# A nanobody against the basic face of a DUF721 domain

An arginine on a strand near the target's C-terminus stood at the centre of the site, meeting acidic and hydrophobic binder side chains at once. The target was a DUF721 domain-containing protein from Thermotogaceae, possibly a single domain of it, and the binder was a 118-residue nanobody. All structures and binding outcomes here were predictions, with no experimental measurements behind them.

Target sequence: MKKINEIFDMLSFKDPLFKELKLRSFFQYELSSFLGEALARHCKFLQFKEGVLYLECDDPIWLTEANFMKRKIKDKINELFHQQMVKDIVLRRCKL

Starting nanobody: QVKLEESGGGLVQAGGSLRLSCAASGSTFNLLDMGWFRQAPGKEREFVADILLDMGKPYYADSVKGRFTIYRDNYKNTVYLQMNSLKPEDTAVYYCNADLKNEVPDYWGQGTQVTVSS

Structure prediction before any mutation:
Amino acid sequence: MKKINEIFDMLSFKDPLFKELKLRSFFQYELSSFLGEALARHCKFLQFKEGVLYLECDDPIWLTEANFMKRKIKDKINELFHQQMVKDIVLRRCKL
Amino acid sequence: QVKLEESGGGLVQAGGSLRLSCAASGSTFNLLDMGWFRQAPGKEREFVADILLDMGKPYYADSVKGRFTIYRDNYKNTVYLQMNSLKPEDTAVYYCNADLKNEVPDYWGQGTQVTVSS
């Protein structure tokens, strides 16, 4: 997991387009290490748009577990960025 | 509860086109996505395409990308699957499927047969 200072450096860009690109990169490549090993093996980043983080879970048990944890996950992400970046987390079954 | 009603299957020659539709009714307030799976004889059911209803964002299996288009009705919980350049390997029963947000149970239609002859 990257240090908080490195994540802040990634999101300090003033250009909104750069900020959006850095957030997508974080969700694509870094979020899994932030979720913890077990949850990250079974729930993957799908999409982020307008404050909503979409995740796919490959196992019904892990979808249920992620749903119980989603408020904690949201709060940890928002703490990391010191702002309300994530408004909601929506979970769905992996289809592919 | 959510009820899914499918239509549009049939027999078509290779290279031809069909459009499937699926309408959702009942307790639809929390619908997340609607889409299609298919099952050919002797094979496991496989994902074809779906669409996130809130965003209108479609997702496709690799085997149908560029040939199939999924889209939704702007005013109803109805989705369409436009199937172009059909091949014999597209022959299957096509099932509509829908998920609710953050829930494990999903909903299925009765299936509609698509047969593509050479």

Numbering ran sequentially along each chain rather than following an antibody scheme. The central arginine was the target's Arg92, which formed a basic patch with Arg93 and Lys95. In the starting model, the binder's Asp33 and Asp50 paired with Arg92 and Lys95, its Asp99 with Arg93 and Lys95, and its Asp106 with Arg93. Binder Asn102 hydrogen-bonded to the backbone of target Leu91, and hydrophobic contacts surrounded this polar centre.

Every swap was made in the binder. Each mutant was built from and compared with the baseline, meaning the best design up to that point.

## CDR1 and CDR2 around the target's Arg92

The grip of the L32D, D33F, Y59F mutant on the target was predicted to loosen sharply. In the baseline, binder Leu32 lay against target Tyr54, Val90 and Arg92, binder Asp33 bridged Arg92 and Lys95, and binder Tyr59 rested on target Leu46. The mutant could not be placed reliably. Removing an acid from the basic patch and putting a charge beside Val90 were both plausible costs, but the swaps could not be separated.

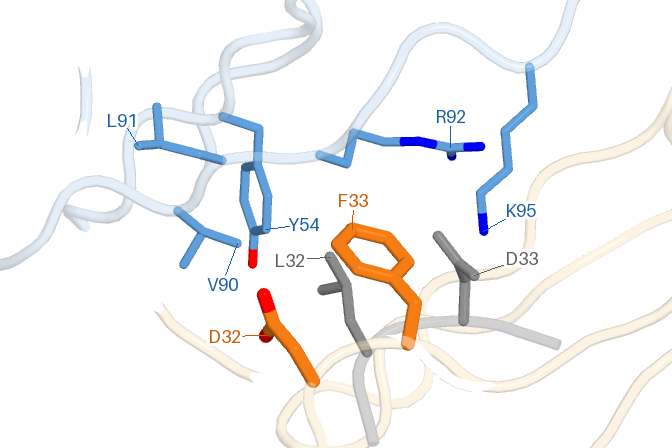
D33F and L32D near target Tyr54, Val90, Arg92 and Lys95, with old side chains in gray, new ones in orange and target residues in blue. Only one of the repeated predictions is pictured each time, with dashes for its possible hydrogen bonds; the description keeps to bonds found in a majority of the models.

Given L32M, L52S and E103L, the model expected greatly diminished binding. Besides changing position 32, this mutant altered binder Leu52, which had only grazed target Tyr54 and Arg92, and binder Glu103, which had brushed target Leu63. No dependable complex emerged, and the old contacts did not reveal which swap mattered.

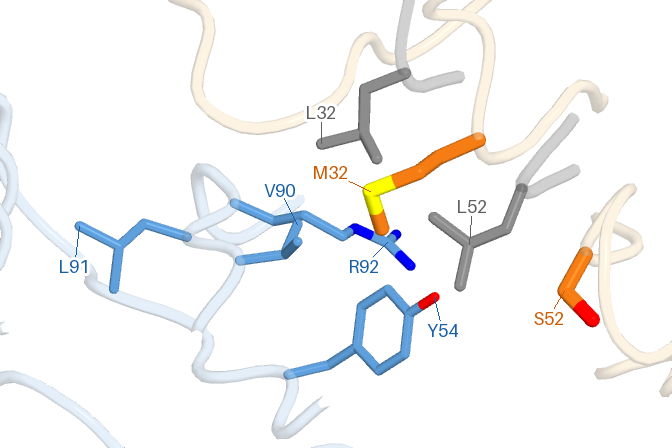
L32M and L52S beside target Tyr54, Val90 and Arg92.

Once L52V was in the sequence, predicted affinity was about unchanged. The shorter valine settled against target Arg92, where leucine had made only glancing contact. Elsewhere, binder Met55 traded its packing with target Lys49 for a backbone hydrogen bond, binder Asn97 lost its hydrogen bond to target Arg93, and binder Asp106 stopped nestling against that arginine. Gains and losses apparently cancelled, and the starting design remained the baseline.

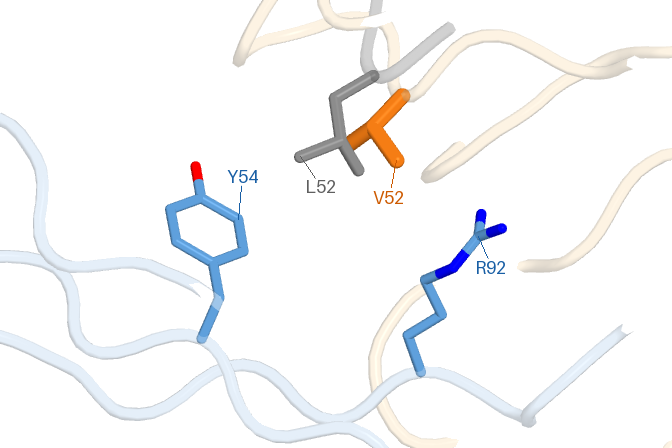
L52V next to target Tyr54 and Arg92.

## CDR3, the target's Arg93 and the nearby helix

The grip of the D106E mutant tightened in the prediction. Like the aspartate before it, binder Glu106 lay along target Arg93 and formed a salt bridge with it, while the hydrogen bond from binder Asn97 to Arg93 disappeared. No new contact explained the gain, although the extra methylene may have let the carboxylate reach the arginine more comfortably. D106E was carried into the baseline.

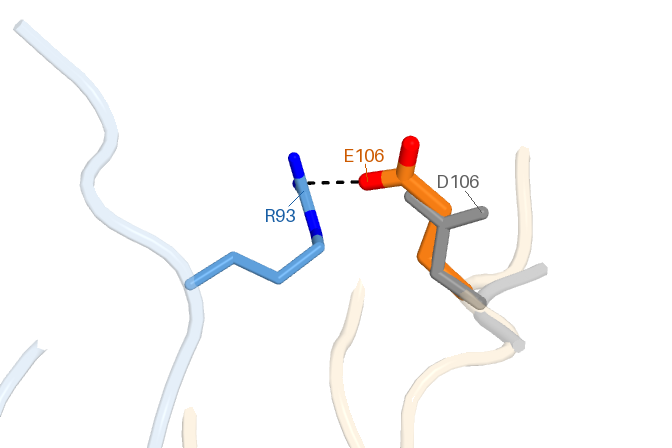
D106E beside target Arg93.

Given D33W, D99Y and E106D, modelled binding was much diminished. In the baseline, binder Asp33 paired with target Arg92 and Lys95, and binder Asp99 with Lys95. Both became bulky, uncharged aromatics, while position 106 reverted to the shorter acid. The model found no trustworthy arrangement, plausibly because the basic patch had lost charge partners, though no single swap could be blamed.

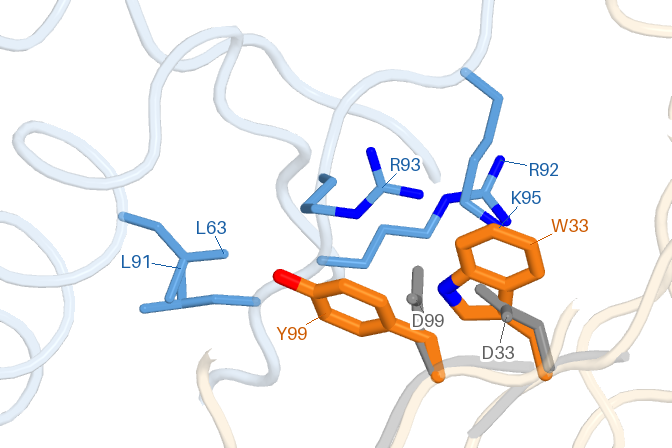
D99Y and D33W laid onto the baseline pose, near target Arg92, Arg93 and Lys95.

With V104I in the sequence, computed affinity was lower. Binder Val104 sat against Pro60 in a target helix, and isoleucine made the same contact without adding another. The contacts did not account for the drop, but a snug spot with little room for another methyl group would have been consistent with it.

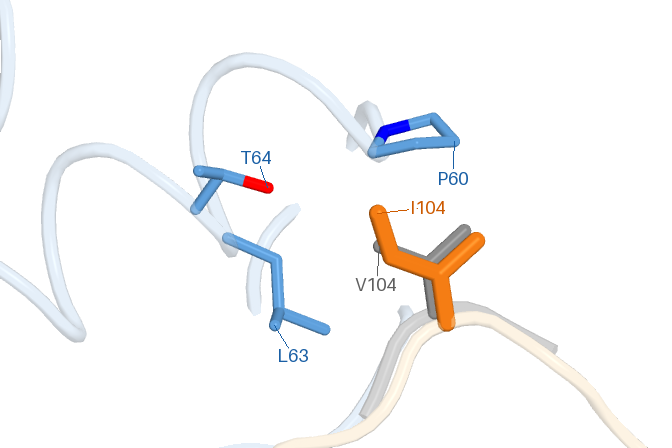
V104I against target Pro60, Leu63 and Thr64.

The modelled grip of the D54G, N97S, E103R mutant loosened greatly. The replaced binder residues had all been marginal contacts: Asp54 with target Tyr54, Asn97 with target Lys95, and Glu103 with target Leu63. Even so, the mutant had no convincing placement. Removing two acids and adding an arginine made the binder more positive, which may have suited this basic surface poorly.

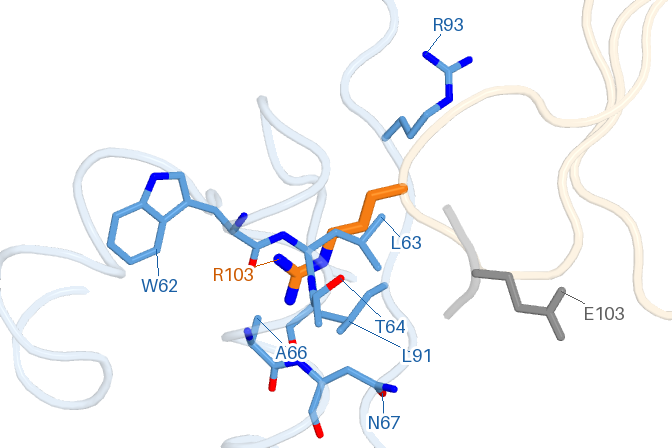
E103R laid onto the baseline pose, near target Leu63, Asn67 and Arg93.

## The target's Val90 to Lys95 stretch

Given L32P alone, the model expected far weaker binding. Binder Leu32 had covered target Tyr54, Val90 and Arg92, and with proline the complex could no longer be modelled with confidence. Proline restricts the backbone and lacks an amide hydrogen, so it may have distorted CDR1 just before the binder's Asp33. The result did not show that leucine itself was required.

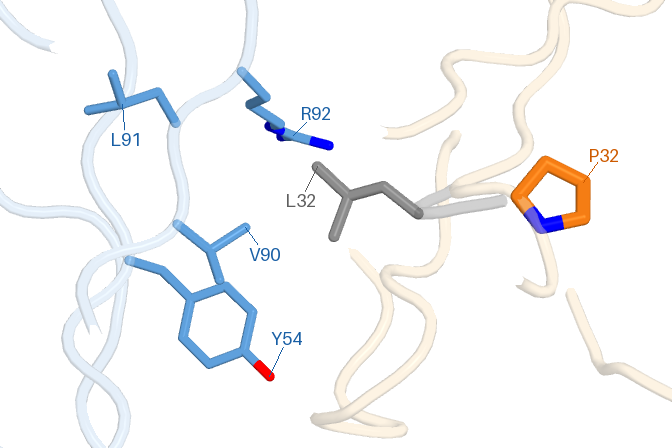
L32P laid onto the baseline pose, by target Tyr54, Val90 and Arg92.

Once D50E, D99E and N102D were in the sequence, predicted affinity was far lower. The first two swaps lengthened binder acids, one facing target Arg92 and Lys95 and the other facing Lys95. The third put a charge where binder Asn102 bonded to the backbone of target Leu91. Conservative as each looked, together they left no reliable bound structure to inspect.

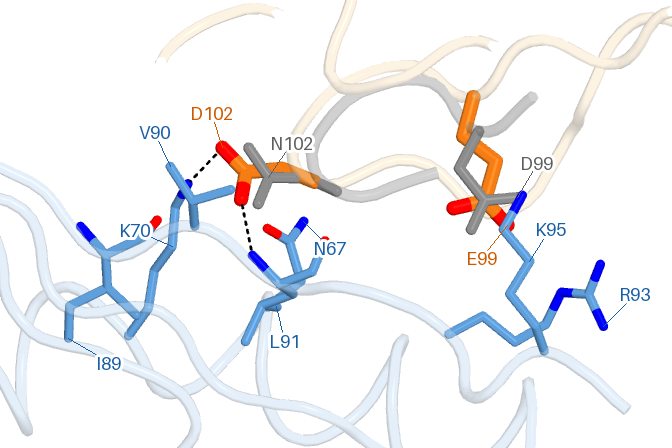
N102D and D99E near target Lys70, Leu91, Arg93 and Lys95.

The computed grip of the L32M, N97V, K101D mutant loosened markedly. Binder Lys101 had rested on target Val90, a residue that binder Leu32 also touched, while binder Asn97 had only skimmed target Lys95. The mutant's position on the target was uncertain. A short, charged aspartate seemed a poor cover for valine, but the other swaps could also have contributed.

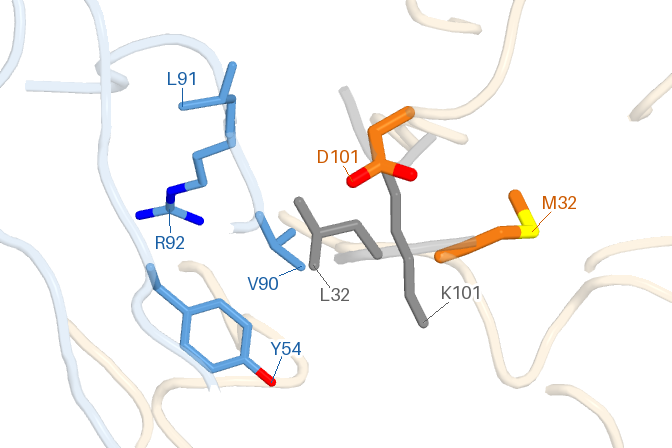
L32M and K101D laid onto the baseline pose, around target Tyr54, Val90 and Arg92.

Given N102D by itself, expected binding was greatly diminished. Binder Asp102 kept the hydrogen bonds to the backbone of target Leu91 and even added a salt bridge with target Lys70. Elsewhere, binder Tyr59 gained contact with target Arg92, and binder Leu32 lost touch with target Tyr54. These shifts hardly explained so large a fall. One possibility was that holding a carboxylate against the strand cost more in lost hydration than the salt bridge repaid.

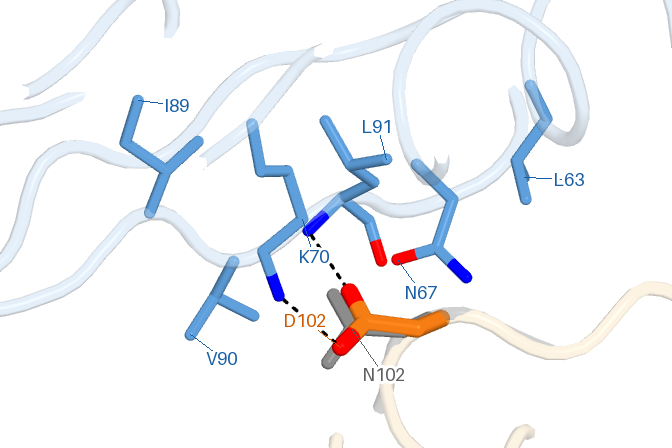
N102D near target Lys70, Val90 and Leu91.

With only D50E in the sequence, modelled affinity was much lower. Binder Asp50 had bridged target Arg92 and Lys95, and glutamate gave no credible complex despite carrying the same charge. The longer side chain probably overshot or crowded a tightly spaced set of ion pairs. Either this swap or N102D could therefore have accounted for the earlier mutant that contained both.

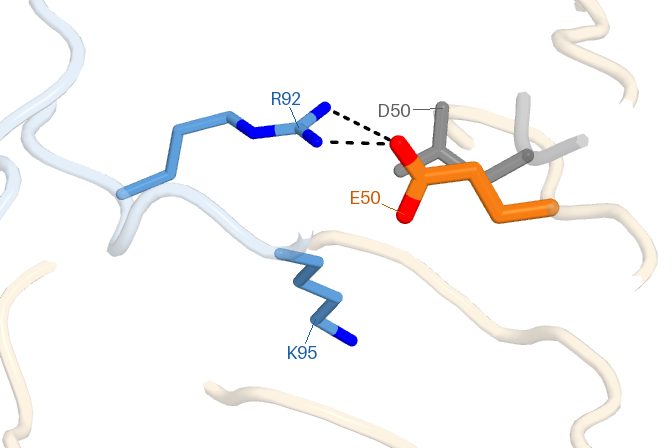
D50E facing target Arg92 and Lys95.

The grip of the D50S mutant was predicted to loosen. Binder Ser50 offered a hydrogen bond to target Arg92 in place of the salt bridges to Arg92 and Lys95. New hydrogen bonds from binder Asn97 to target Lys95 and from binder Asn102 to target Lys70 did not make up the difference. Serine cost less than glutamate had, suggesting that this position needed a short side chain first and a negative charge second.

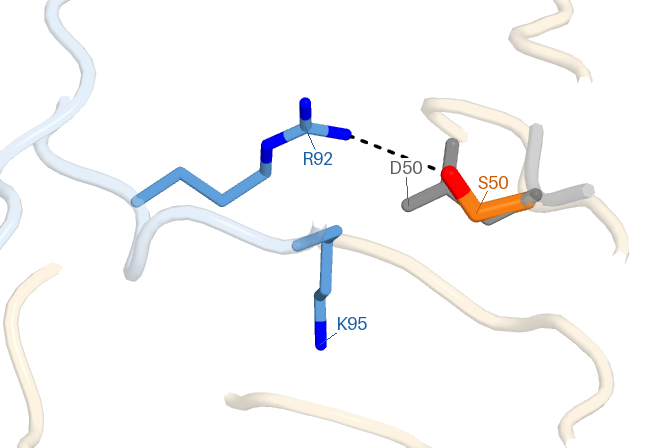
D50S facing target Arg92 and Lys95.

Given K101Y, the model expected severely diminished binding. Binder Lys101 had lain against target Val90, presumably through its flexible hydrocarbon stem, and the tyrosine mutant could not be positioned with any certainty. A rigid ring may have fitted badly there, immediately beside the backbone pairing made by binder Asn102.

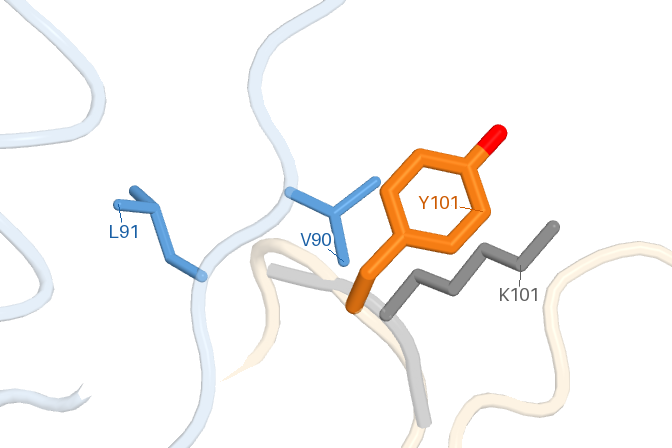
K101Y beside target Val90 and Leu91.

## The target's Gln47 and Lys49 edge and the basic patch

Once M55I was in the sequence, predicted affinity was higher. Binder Met55 had spread across target Gln47, Lys49 and Tyr54. Isoleucine gave up Gln47 but kept the others, and binder Asn97 gained a hydrogen bond to target Lys95. A compact, branched side chain may have covered the tyrosine ring and lysine stem with less loss of flexibility. M55I joined D106E in the baseline.

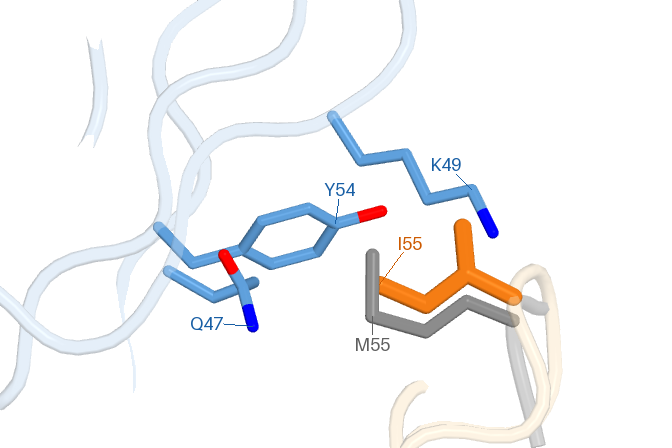
M55I against target Gln47, Lys49 and Tyr54.

The modelled grip of the F29S, K57E, D99E mutant neither tightened nor loosened appreciably. Binder position 29 had no consistent contact before or after. Binder Glu57 hydrogen-bonded to target Gln47, which lysine had only brushed. Binder Glu99 kept the salt bridge to target Lys95, lay along that side chain and reached the backbone of target Arg93. The added contacts brought no net gain, and the baseline stayed as it was.

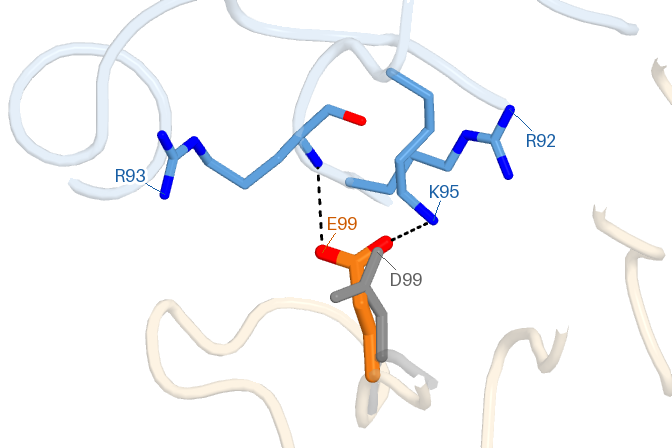
D99E near target Arg92, Arg93 and Lys95.

Given I55Y, D99E and N102D, computed binding was heavily diminished. Tyrosine replaced the binder isoleucine that sat on target Lys49 and Tyr54, while the other swaps changed the partners of target Lys95 and Leu91. No secure placement resulted. N102D had been very costly alone and D99E had been tolerated in another combination, so suspicion fell on N102D, and little could be learned about tyrosine at position 55.

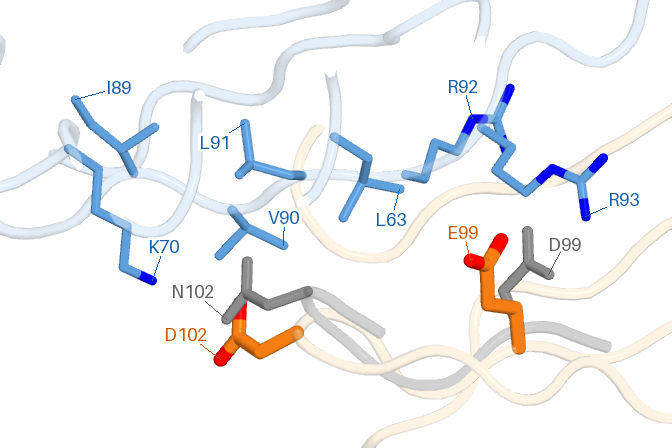
N102D and D99E laid onto the baseline pose, near target Lys70, Leu91 and Arg93.

Once L32G, K57E and D99E were in the sequence, predicted affinity was higher. Binder Gly32 gave up the leucine's contacts with target Tyr54, Val90 and Arg92, while binder Leu52 now pressed against Arg92. Binder Glu57 again hydrogen-bonded to target Gln47, and binder Glu99 lay against target Arg93 while pairing with Lys95.

This mutant differed from the earlier K57E and D99E combination by carrying L32G instead of F29S, so the gain could not be assigned to one swap. Glycine may have freed CDR1 or made room for Leu52, which would also fit the poor result with rigid proline. All three swaps entered the baseline.

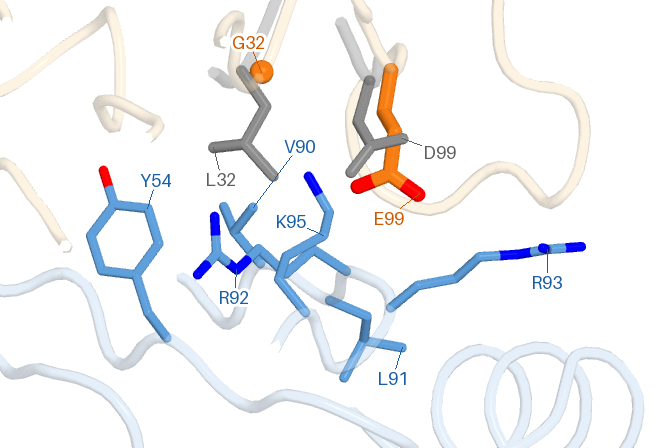
D99E and L32G around target Tyr54, Val90, Arg92, Arg93 and Lys95.

## What the target wanted from a binder

The best design overall carried L32G, M55I, K57E, D99E and D106E. It had a confidently modelled interface and was predicted to bind far better than the starting nanobody.

Final nanobody: QVKLEESGGGLVQAGGSLRLSCAASGSTFNLGDMGWFRQAPGKEREFVADILLDIGEPYYADSVKGRFTIYRDNYKNTVYLQMNSLKPEDTAVYYCNAELKNEVPEYWGQGTQVTVSS

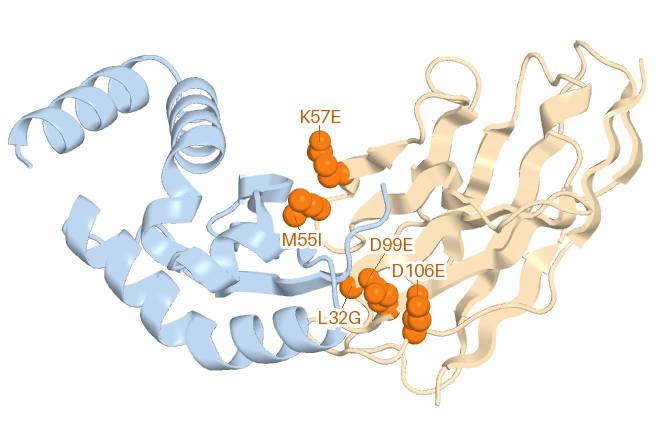
The whole final complex, with the target in pale blue, the binder in pale orange and side chains that differ from the start as orange spheres.

The predictions favored acids of the appropriate length around the target's basic patch. Binder Asp33 and Asp50 held target Arg92 and Lys95, and position 50 preferred aspartate to both serine and glutamate. Glutamate did better than aspartate at binder position 106, opposite target Arg93, and was accommodated at 99. Neutral binder Asn102 was favored for pairing with the backbone of target Leu91.

Around that centre, the models favored modestly sized hydrophobic contacts: binder Ile55 on target Lys49 and Tyr54, binder Val104 on target Pro60, and the stem of binder Lys101 on target Val90. Binder Leu52 covered target Leu46, Tyr54 and Arg92, with valine tolerated there in the starting design. Binder Phe37 and Phe47 flanked target Lys95, and binder Tyr59 rested on target Leu46, though none of these three was tested alone. Glycine at binder position 32 and glutamate at 57 were supported only in combination.

The predictions argued against proline at binder position 32, a longer or uncharged side chain at 50, tyrosine at 101, aspartate at 102 and isoleucine at 104. Mutants that stripped acids from the binder's contact face also fared poorly, yet adding negative charge helped only where the side chain appeared to fit.